A leucine in a loop of the target, just after a proline, offers a hydrophobic foothold beside a helix rich in charged side chains. The target is a nuclease from an unclassified Caudoviricetes virus, possibly a single domain of it, and the binder is a helical miniprotein of 83 residues.

Target sequence: MTARFYPAQVVRWLDGDTLEVDIDQGFNGRQREHVRLLDYDAPESHQPLHDAATARAEELAPIGAWVTLESHKNSARSFIRWLGRIHLDDGRDVAKVLEAEGLTKAVALKLQL

Starting binder: DESDEQLLRVIDTVRRVLERLLRRAERENDPSDRRRVKRMAETLGSMIIVFKENNPNPSSSEEHKLKRASDVVSAALEFLERQ

Here is the predicted structure of the unmutated complex.
């Protein structure tokens, strides 16, 4: 599996682990795609921490910001959306920050019990 | 214990995010920000209660973080009542 890297501009966050970006493919080629973040499960819309994770993602990578999209494509399994990571200019990975801060589905499930 | 340490870290993270969101909501008066403030304040309040139930004698450091979180919940509720 080979990762590819693209400049991308954040359009909006749908939740903490899914966002819409404009991918810059060079030569004025731009492609709007949904990206699902790898190795991170954000709290679902009905769980505690859902809004906190989304708001924190928006703080880290605001609407309109340029980021680096690391794409993990190895088949046609993601014809609806891309799978990958969002890297910030300071080197941080958005999903890794959210996971480390405990803004996760697993923590939200514990809070519901 | 580790589970309570994680909960306190999450409390402090949500407190910081809510505090920044509240400042934005006060400036921009956006209905979607207002709904997020409400839901986040409810979640933060619940986490504070759970932590205190599990830890009736918190350390000075823990007490400080809980106080900061409680103050932000109070500020959020006051904001929601004014509008």
């Amino acid at each position: 599996m080979t990762a590819r890297f693209y400049p991308a501009q954040v359009v909006r966050w749908l939740d903490g682990d899914t966002l819409e970006v404009d991918i810059d493919q060079g030569f004025n080629g731009r492609q709007r795609e949904h990206v699902r973040l790898l190795d991170y499960d954000a709290p679902e819309s009905h769980q505690p921490l859902h809004d906190a994770a989304t708001a924190r993602a928006e703080e880290l990578a605001p609407i309109g910001a340029w980021v680096t999209l690391e794409s993990h494509k190895n088949s046609a399994r993601s014809f609806i959306r891309w799978l990958g990571r969002i890297h910030l200019d300071d080197g941080r990975d958005v999903a890794k920050v959210l996971e480390a801060e405990g803004l996760t589905k697993a923590v939200a499930l514990k809070l519901q019990l | 214990d580790e589970s309570d340490e994680q909960l306190l870290r999450v409390i402090d993270t949500v407190r910081r995010v809510l505090e920044r969101l509240l400042r934005r909501a006060e400036r921009e008066n956006d209905p979607s920000d207002r709904r997020r403030v409400k839901r986040m304040a409810e979640t933060l309040g619940s986490m504070i209660i759970v932590f205190k139930e599990n830890n009736p004698n918190p350390s000075s450091s823990e007490e400080h973080k809980l106080k900061r979180a409680s103050d932000v919940v109070s500020a959020a509720l006051e904001f929601l009542e004014r509008q």

None of these binders has been made or tested, so every structure and outcome is computed.

At the start, the binder's first helix lays Val10 against that leucine, target Leu49, and pairs Arg20 with target Glu59. Its second helix sets Met40 on target Asp51 and Ala52, while Arg36 and Arg39 form salt bridges nearby. Below, mutated positions are always the binder's, and the partners they touch are the target's.

## Mutant 1

Changing valine 10 to leucine, arginine 24 to alanine and methionine 47 to lysine is predicted to compromise binding severely. The binder shifts to another pose, where Leu10 meets target Phe5 instead of Leu49 and Gly102. Met47 lay against Leu49 and Leu111, but Lys47 finds no lasting partner, perhaps because a charge suits those leucines poorly.

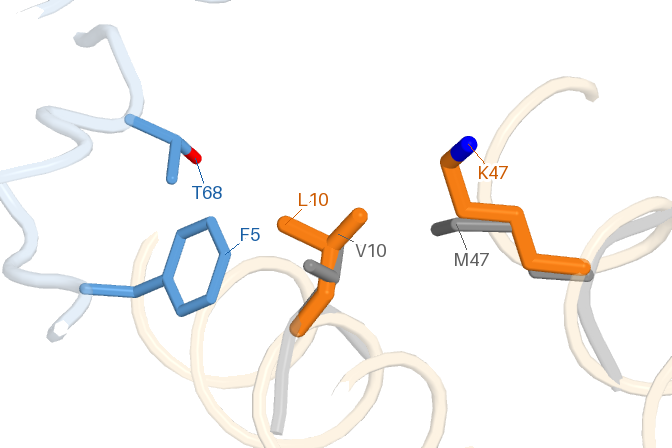
Valine 10 to leucine and methionine 47 to lysine near target Phe5 and Thr68, with the old binder overlaid on the new pose, old side chains gray, new ones orange and target residues blue. Here and below, any dashes link polar atoms that lie close in one sampled model; the discussion ignores those that don't recur across predictions.

## Mutant 2

With glutamine 6 to aspartate, arginine 36 to phenylalanine and methionine 40 to glutamine, the modelled binder engages the target far less readily. No reliable pose emerges. Phenylalanine cannot replace the salt bridge from Arg36 to Glu58, and glutamine brings a polar amide where Met40 covered Ala52, so either may contribute.

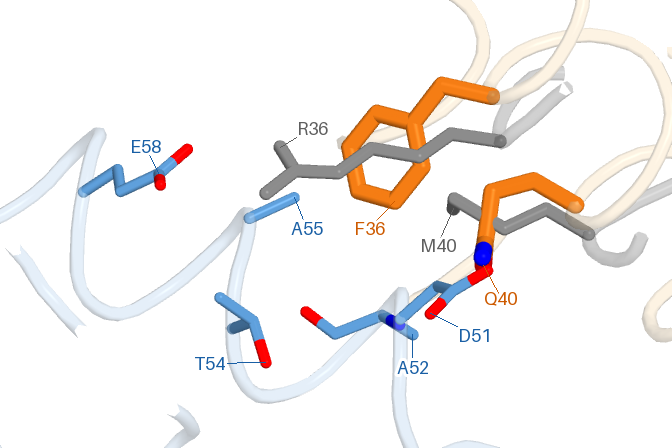
Arginine 36 to phenylalanine and methionine 40 to glutamine, beside target Asp51, Ala52 and Glu58.

## Mutant 3

Mutating threonine 13 to tyrosine, arginine 24 to tyrosine and arginine 39 to lysine yields a binder expected to grip far less firmly. Its placement is uncertain. Thr13 rested against Glu101 and Leu103, where a large ring may not fit, and lysine may not reproduce the pairing of Arg39 with Asp51.

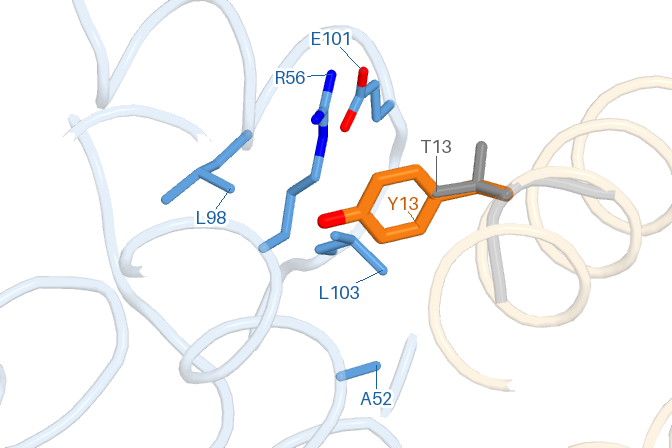
Threonine 13 to tyrosine, overlaid on the earlier pose, near target Glu101 and Leu103.

## Mutant 4

For valine 10 to leucine, threonine 43 to serine and leucine 77 to arginine, the computed effect on binding is about flat. Leu10 keeps Leu49 and trades Gly102 for Leu111, Ser43 loosens its touch on Pro48, and position 77 stays outside the interface. Binder Arg24 gains a salt bridge to Glu58, but the starting design remains the running best.

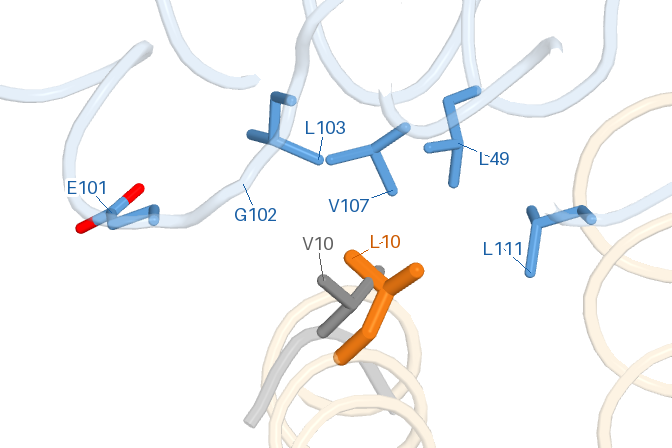
Valine 10 to leucine, among target Leu49, Gly102 and Leu111.

## Mutant 5

This mutant carries arginine 24 to tyrosine, arginine 36 to lysine and arginine 39 to methionine. It is predicted to bind far more weakly than the running best. The salt bridges to target Glu58 and Asp51 both vanish, and binder Met40 leaves Asp51. Lys36 keeps its charge yet holds no partner, possibly for want of arginine's reach.

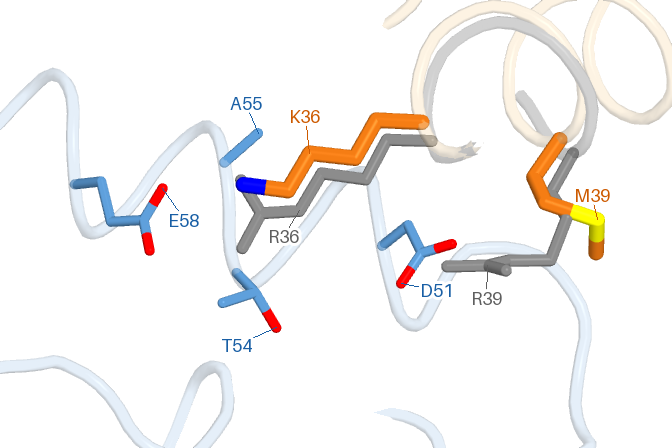
Arginine 36 to lysine and arginine 39 to methionine, with target Asp51 and Glu58.

## Mutant 6

With valine 10 to alanine, valine 17 to alanine and arginine 20 to alanine, predicted binding goes sharply down. The model cannot place the binder with confidence. Methyl groups probably leave too little surface where Val10 met Leu49 and Val17 met Ala55 and Arg56, and Ala20 has no charge to offer Glu59.

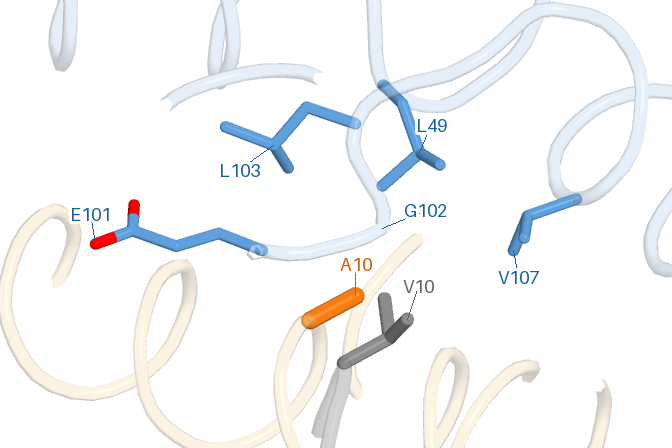
Valine 10 to alanine, near target Leu49 and Gly102.

## Mutant 7

Changing leucine 7 to phenylalanine, threonine 13 to serine and methionine 40 to glutamine would be expected to weaken binding greatly. There is no trustworthy pose to inspect. Leu7 only grazed Leu111, so the likelier costs are thinner packing against target Glu101 and Leu103 and a polar group over Ala52.

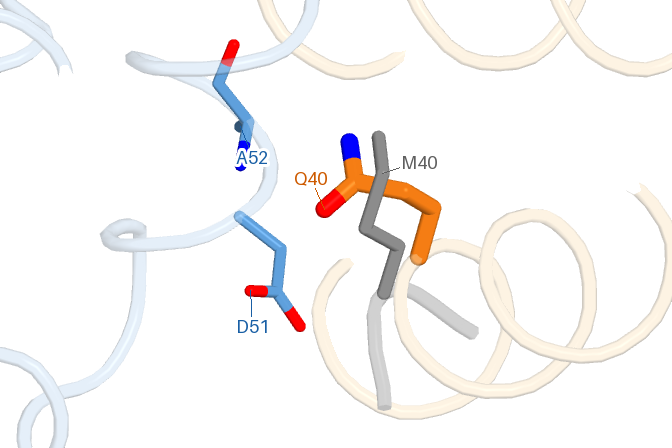
Methionine 40 to glutamine, beside target Asp51 and Ala52.

## Mutant 8

After leucine 7 to phenylalanine, arginine 20 to lysine and arginine 24 to lysine, the design is predicted to bind less readily. Phe7 sits more fully on Leu111, and Lys20 keeps the Glu59 salt bridge while escaping the like charge of Arg56. Lys24 loses only a faint touch on Glu58, so the contacts do not explain the decline.

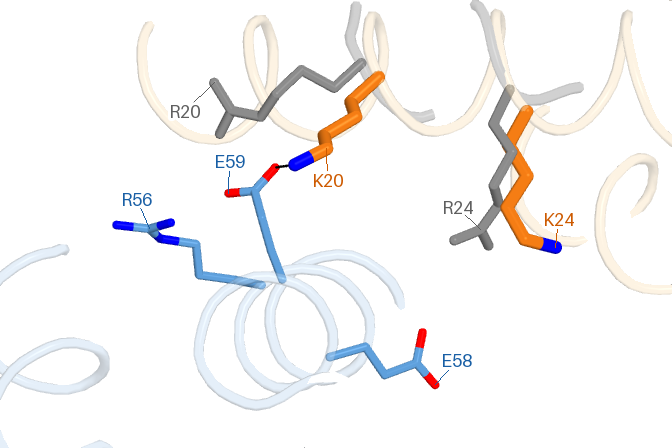
Arginine 20 to lysine and arginine 24 to lysine, with target Arg56, Glu58 and Glu59.

## Mutant 9

Combining valine 14 to leucine, arginine 24 to threonine and arginine 39 to asparagine yields a much looser predicted grip. Asn39 hydrogen-bonds to Asp51, while binder Arg35 takes over the salt bridge. Leu14 presses on Leu49 and Ala52, which valine only brushed, but binder Thr13, Thr43 and Met47 lose Leu103, Pro48 and Leu49 respectively. The added bulk may prop the surfaces apart.

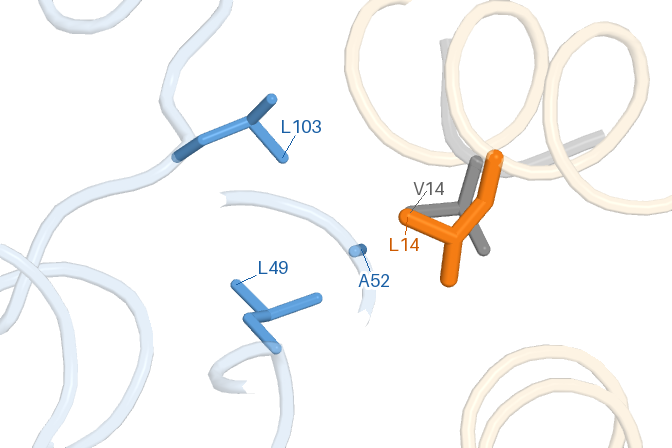
Valine 14 to leucine, among target Leu49, Ala52 and Leu103.

## Mutant 10

The computed outcome of valine 10 to serine, valine 14 to histidine and arginine 24 to leucine is strongly negative for binding. No convincing complex forms in the model. Both valines faced target Leu49, and polar replacements would plausibly give up water there without finding hydrogen bonds in return.

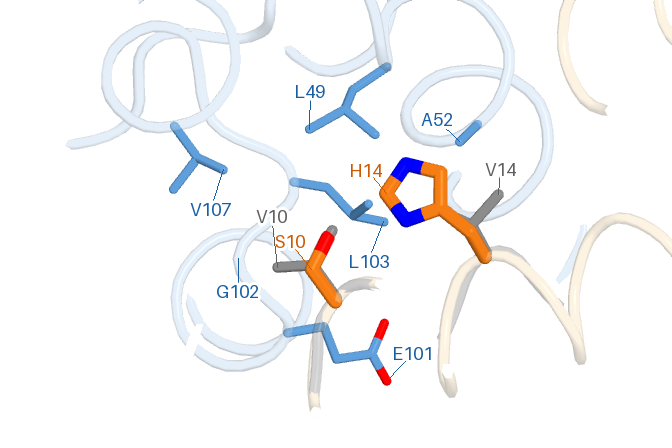
Valine 10 to serine and valine 14 to histidine, overlaid on the earlier pose, near target Leu49, Ala52 and Gly102.

## Mutant 11

Here the mutations are valine 10 to proline, valine 14 to isoleucine and arginine 36 to lysine. Predicted binding is far weaker than for the running best, and the pose is unresolved. Proline lacks the backbone hydrogen that helices rely on and may distort the stretch facing target Leu49, while lysine puts the Glu58 bridge at risk.

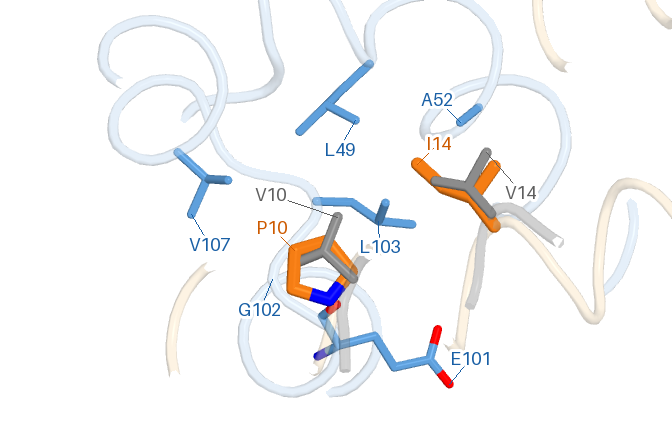
Valine 10 to proline and valine 14 to isoleucine, near target Leu49, Ala52 and Leu103.

## Mutant 12

With leucine 7 to asparagine, valine 10 to leucine and methionine 40 to glutamine, modelled binding falls steeply. The binder finds no dependable position. Leu10 is tolerated in mutant 4, so suspicion falls on the amides introduced near target Leu111 and Ala52, though neither is tried alone.

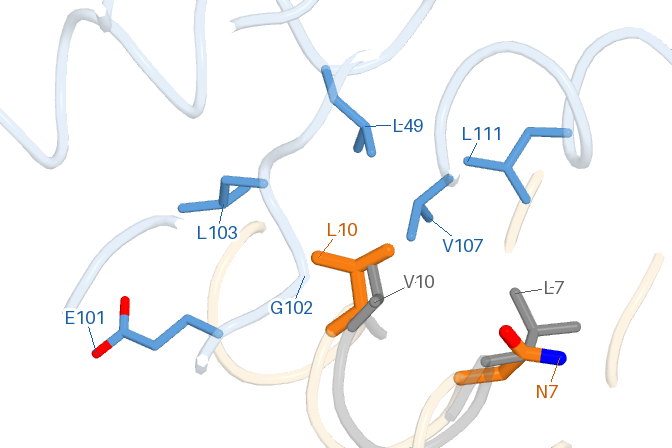
Valine 10 to leucine and leucine 7 to asparagine, near target Leu49, Val107 and Leu111.

## Mutant 13

Changing methionine 40 to isoleucine, serine 46 to methionine and methionine 47 to alanine is predicted to improve binding. Ile40 keeps Asp51 and Ala52, Met46 reaches Pro48 and Leu111 where serine had no stable partner, and Ala47 retains Leu111 but gives up Leu49. Elsewhere, binder Val14 gains Ala52, Arg36 gains Ala55 and Arg39 hydrogen-bonds to the Ser45 backbone, while Thr13 loses Leu103.

Broader nonpolar coverage may explain the gain, though the credit cannot be divided. This mutant becomes the running best.

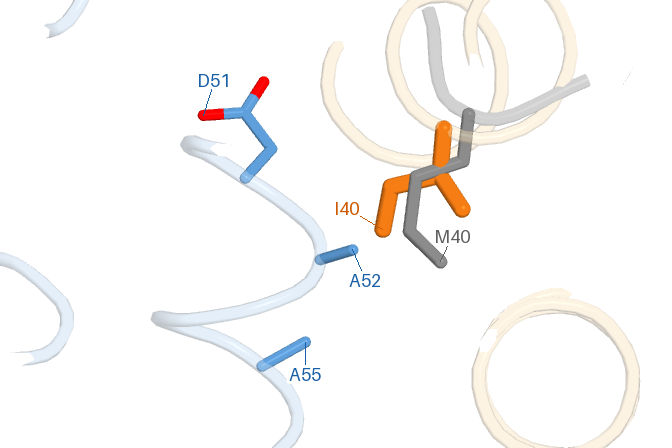
Methionine 40 to isoleucine, beside target Asp51, Ala52 and Ala55.

## Mutant 14

Given leucine 7 to tyrosine, threonine 13 to glutamine and threonine 43 to isoleucine, the design is expected to bind far less readily. Its docking is uncertain. In the running best, Thr43 hydrogen-bonds to the Leu49 backbone, which an isoleucine side chain cannot do. All three replacements are also larger and may crowd the interface.

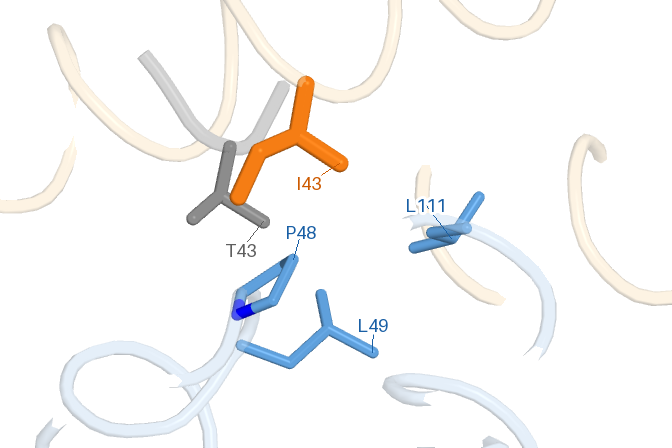
Threonine 43 to isoleucine, with target Pro48, Leu49 and Leu111.

## Mutant 15

Mutating threonine 13 to valine, leucine 21 to glutamine and threonine 43 to serine yields a firmer predicted grip. Val13 stays on Glu101, and Gln21 reaches Ala55, where leucine made no lasting contact. Ser43 gives up Pro48 but keeps the bond to the Leu49 backbone, suggesting that the hydroxyl matters more than the methyl. All three mutations carry forward into the new running best.

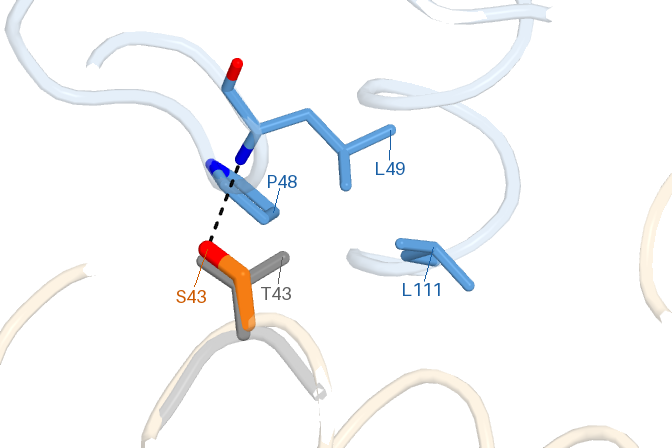
Threonine 43 to serine, with target Pro48, Leu49 and Leu111.

## Mutant 16

For leucine 7 to alanine, serine 43 to valine and methionine 46 to glutamine, the computed effect on binding is negative. Val43 touches Pro48 and Leu49 but lacks the hydrogen bond. Gln46 leaves Pro48 and only skims Leu111, which also loses binder Ala47 and Val50. Both the missing bond and the uncovered leucine may contribute.

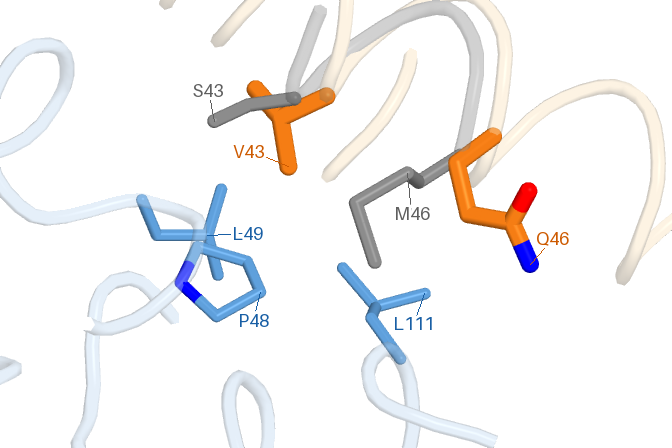
Serine 43 to valine and methionine 46 to glutamine, with target Pro48, Leu49 and Leu111.

## Mutant 17

This mutant combines arginine 20 to lysine, glutamine 21 to methionine and arginine 36 to histidine. It is predicted to bind about as strongly as the running best and is not kept. Lys20 and Met21 merely brush Glu59 and Ala55. His36 exchanges the Glu58 salt bridge for a hydrogen bond to Asp51, which may offset some of the loss.

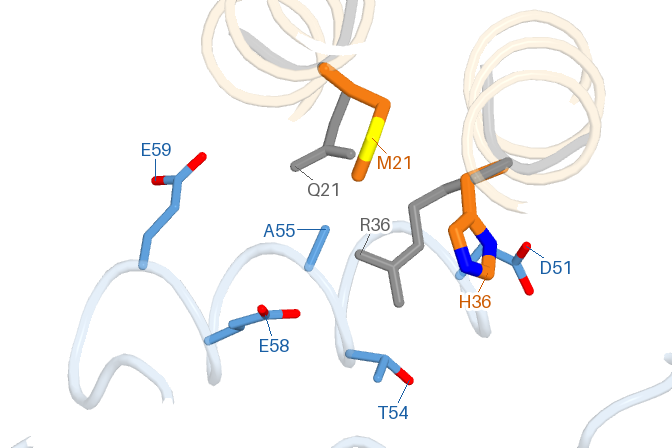
Arginine 36 to histidine and glutamine 21 to methionine, near target Asp51, Ala55 and Glu58.

## Mutant 18

With glutamine 6 to phenylalanine, arginine 24 to lysine and methionine 46 to glutamine, predicted binding roughly stays put. Position 6 moves from Val107 to Gly102, and Gln46 trades packing for a hydrogen bond to the Leu111 backbone. Binder Val13 gains Leu103 as Val10 loses Leu49. The exchanges appear to cancel, and the running best stands.

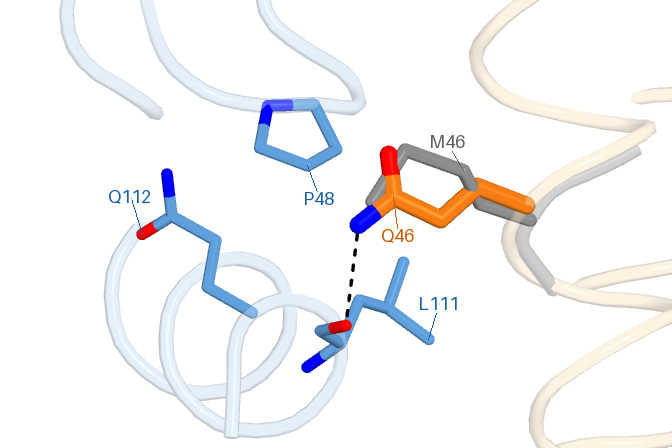
Methionine 46 to glutamine, near target Pro48, Leu111 and Gln112.

## What the target wants

The best design overall is mutant 15, which includes the mutations of mutant 13. It has a confidently modelled interface and is predicted to bind better than the start.

Final binder: DESDEQLLRVIDVVRRVLERQLRRAERENDPSDRRRVKRIAESLGMAIIVFKENNPNPSSSEEHKLKRASDVVSAALEFLERQ

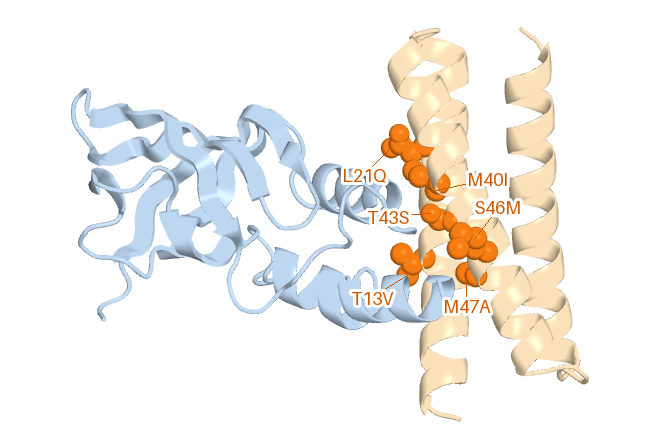
The final complex, with the target pale blue, the binder pale orange and side chains that differ from the start as orange spheres.

Because mutations always come in groups, preferences at single positions are inferences. On the binder's first helix, the predictions favor compact nonpolar side chains at 10, 13, 14 and 17, facing target Leu49, Glu101, Ala52 and Arg56 respectively. On the second, they favor a hydrophobic residue at 40 over target Ala52, a small hydroxyl at 43 for the Leu49 backbone, and coverage of target Pro48 and Leu111 by 46, 47 and 50, although glutamine can serve at 46.

Along the target's charged helix, the favored design pairs binder Arg39 with Asp51, Arg36 with Glu58 and Arg20 with Glu59, though the latter two bridges can be lost without clear cost in one combination. The predictions argue against proline or polar residues at binder position 10, bulky ones at 13 and 14, glutamine at 40, a purely nonpolar residue at 43, lysine at 47, and losing both salt bridges of the second helix together.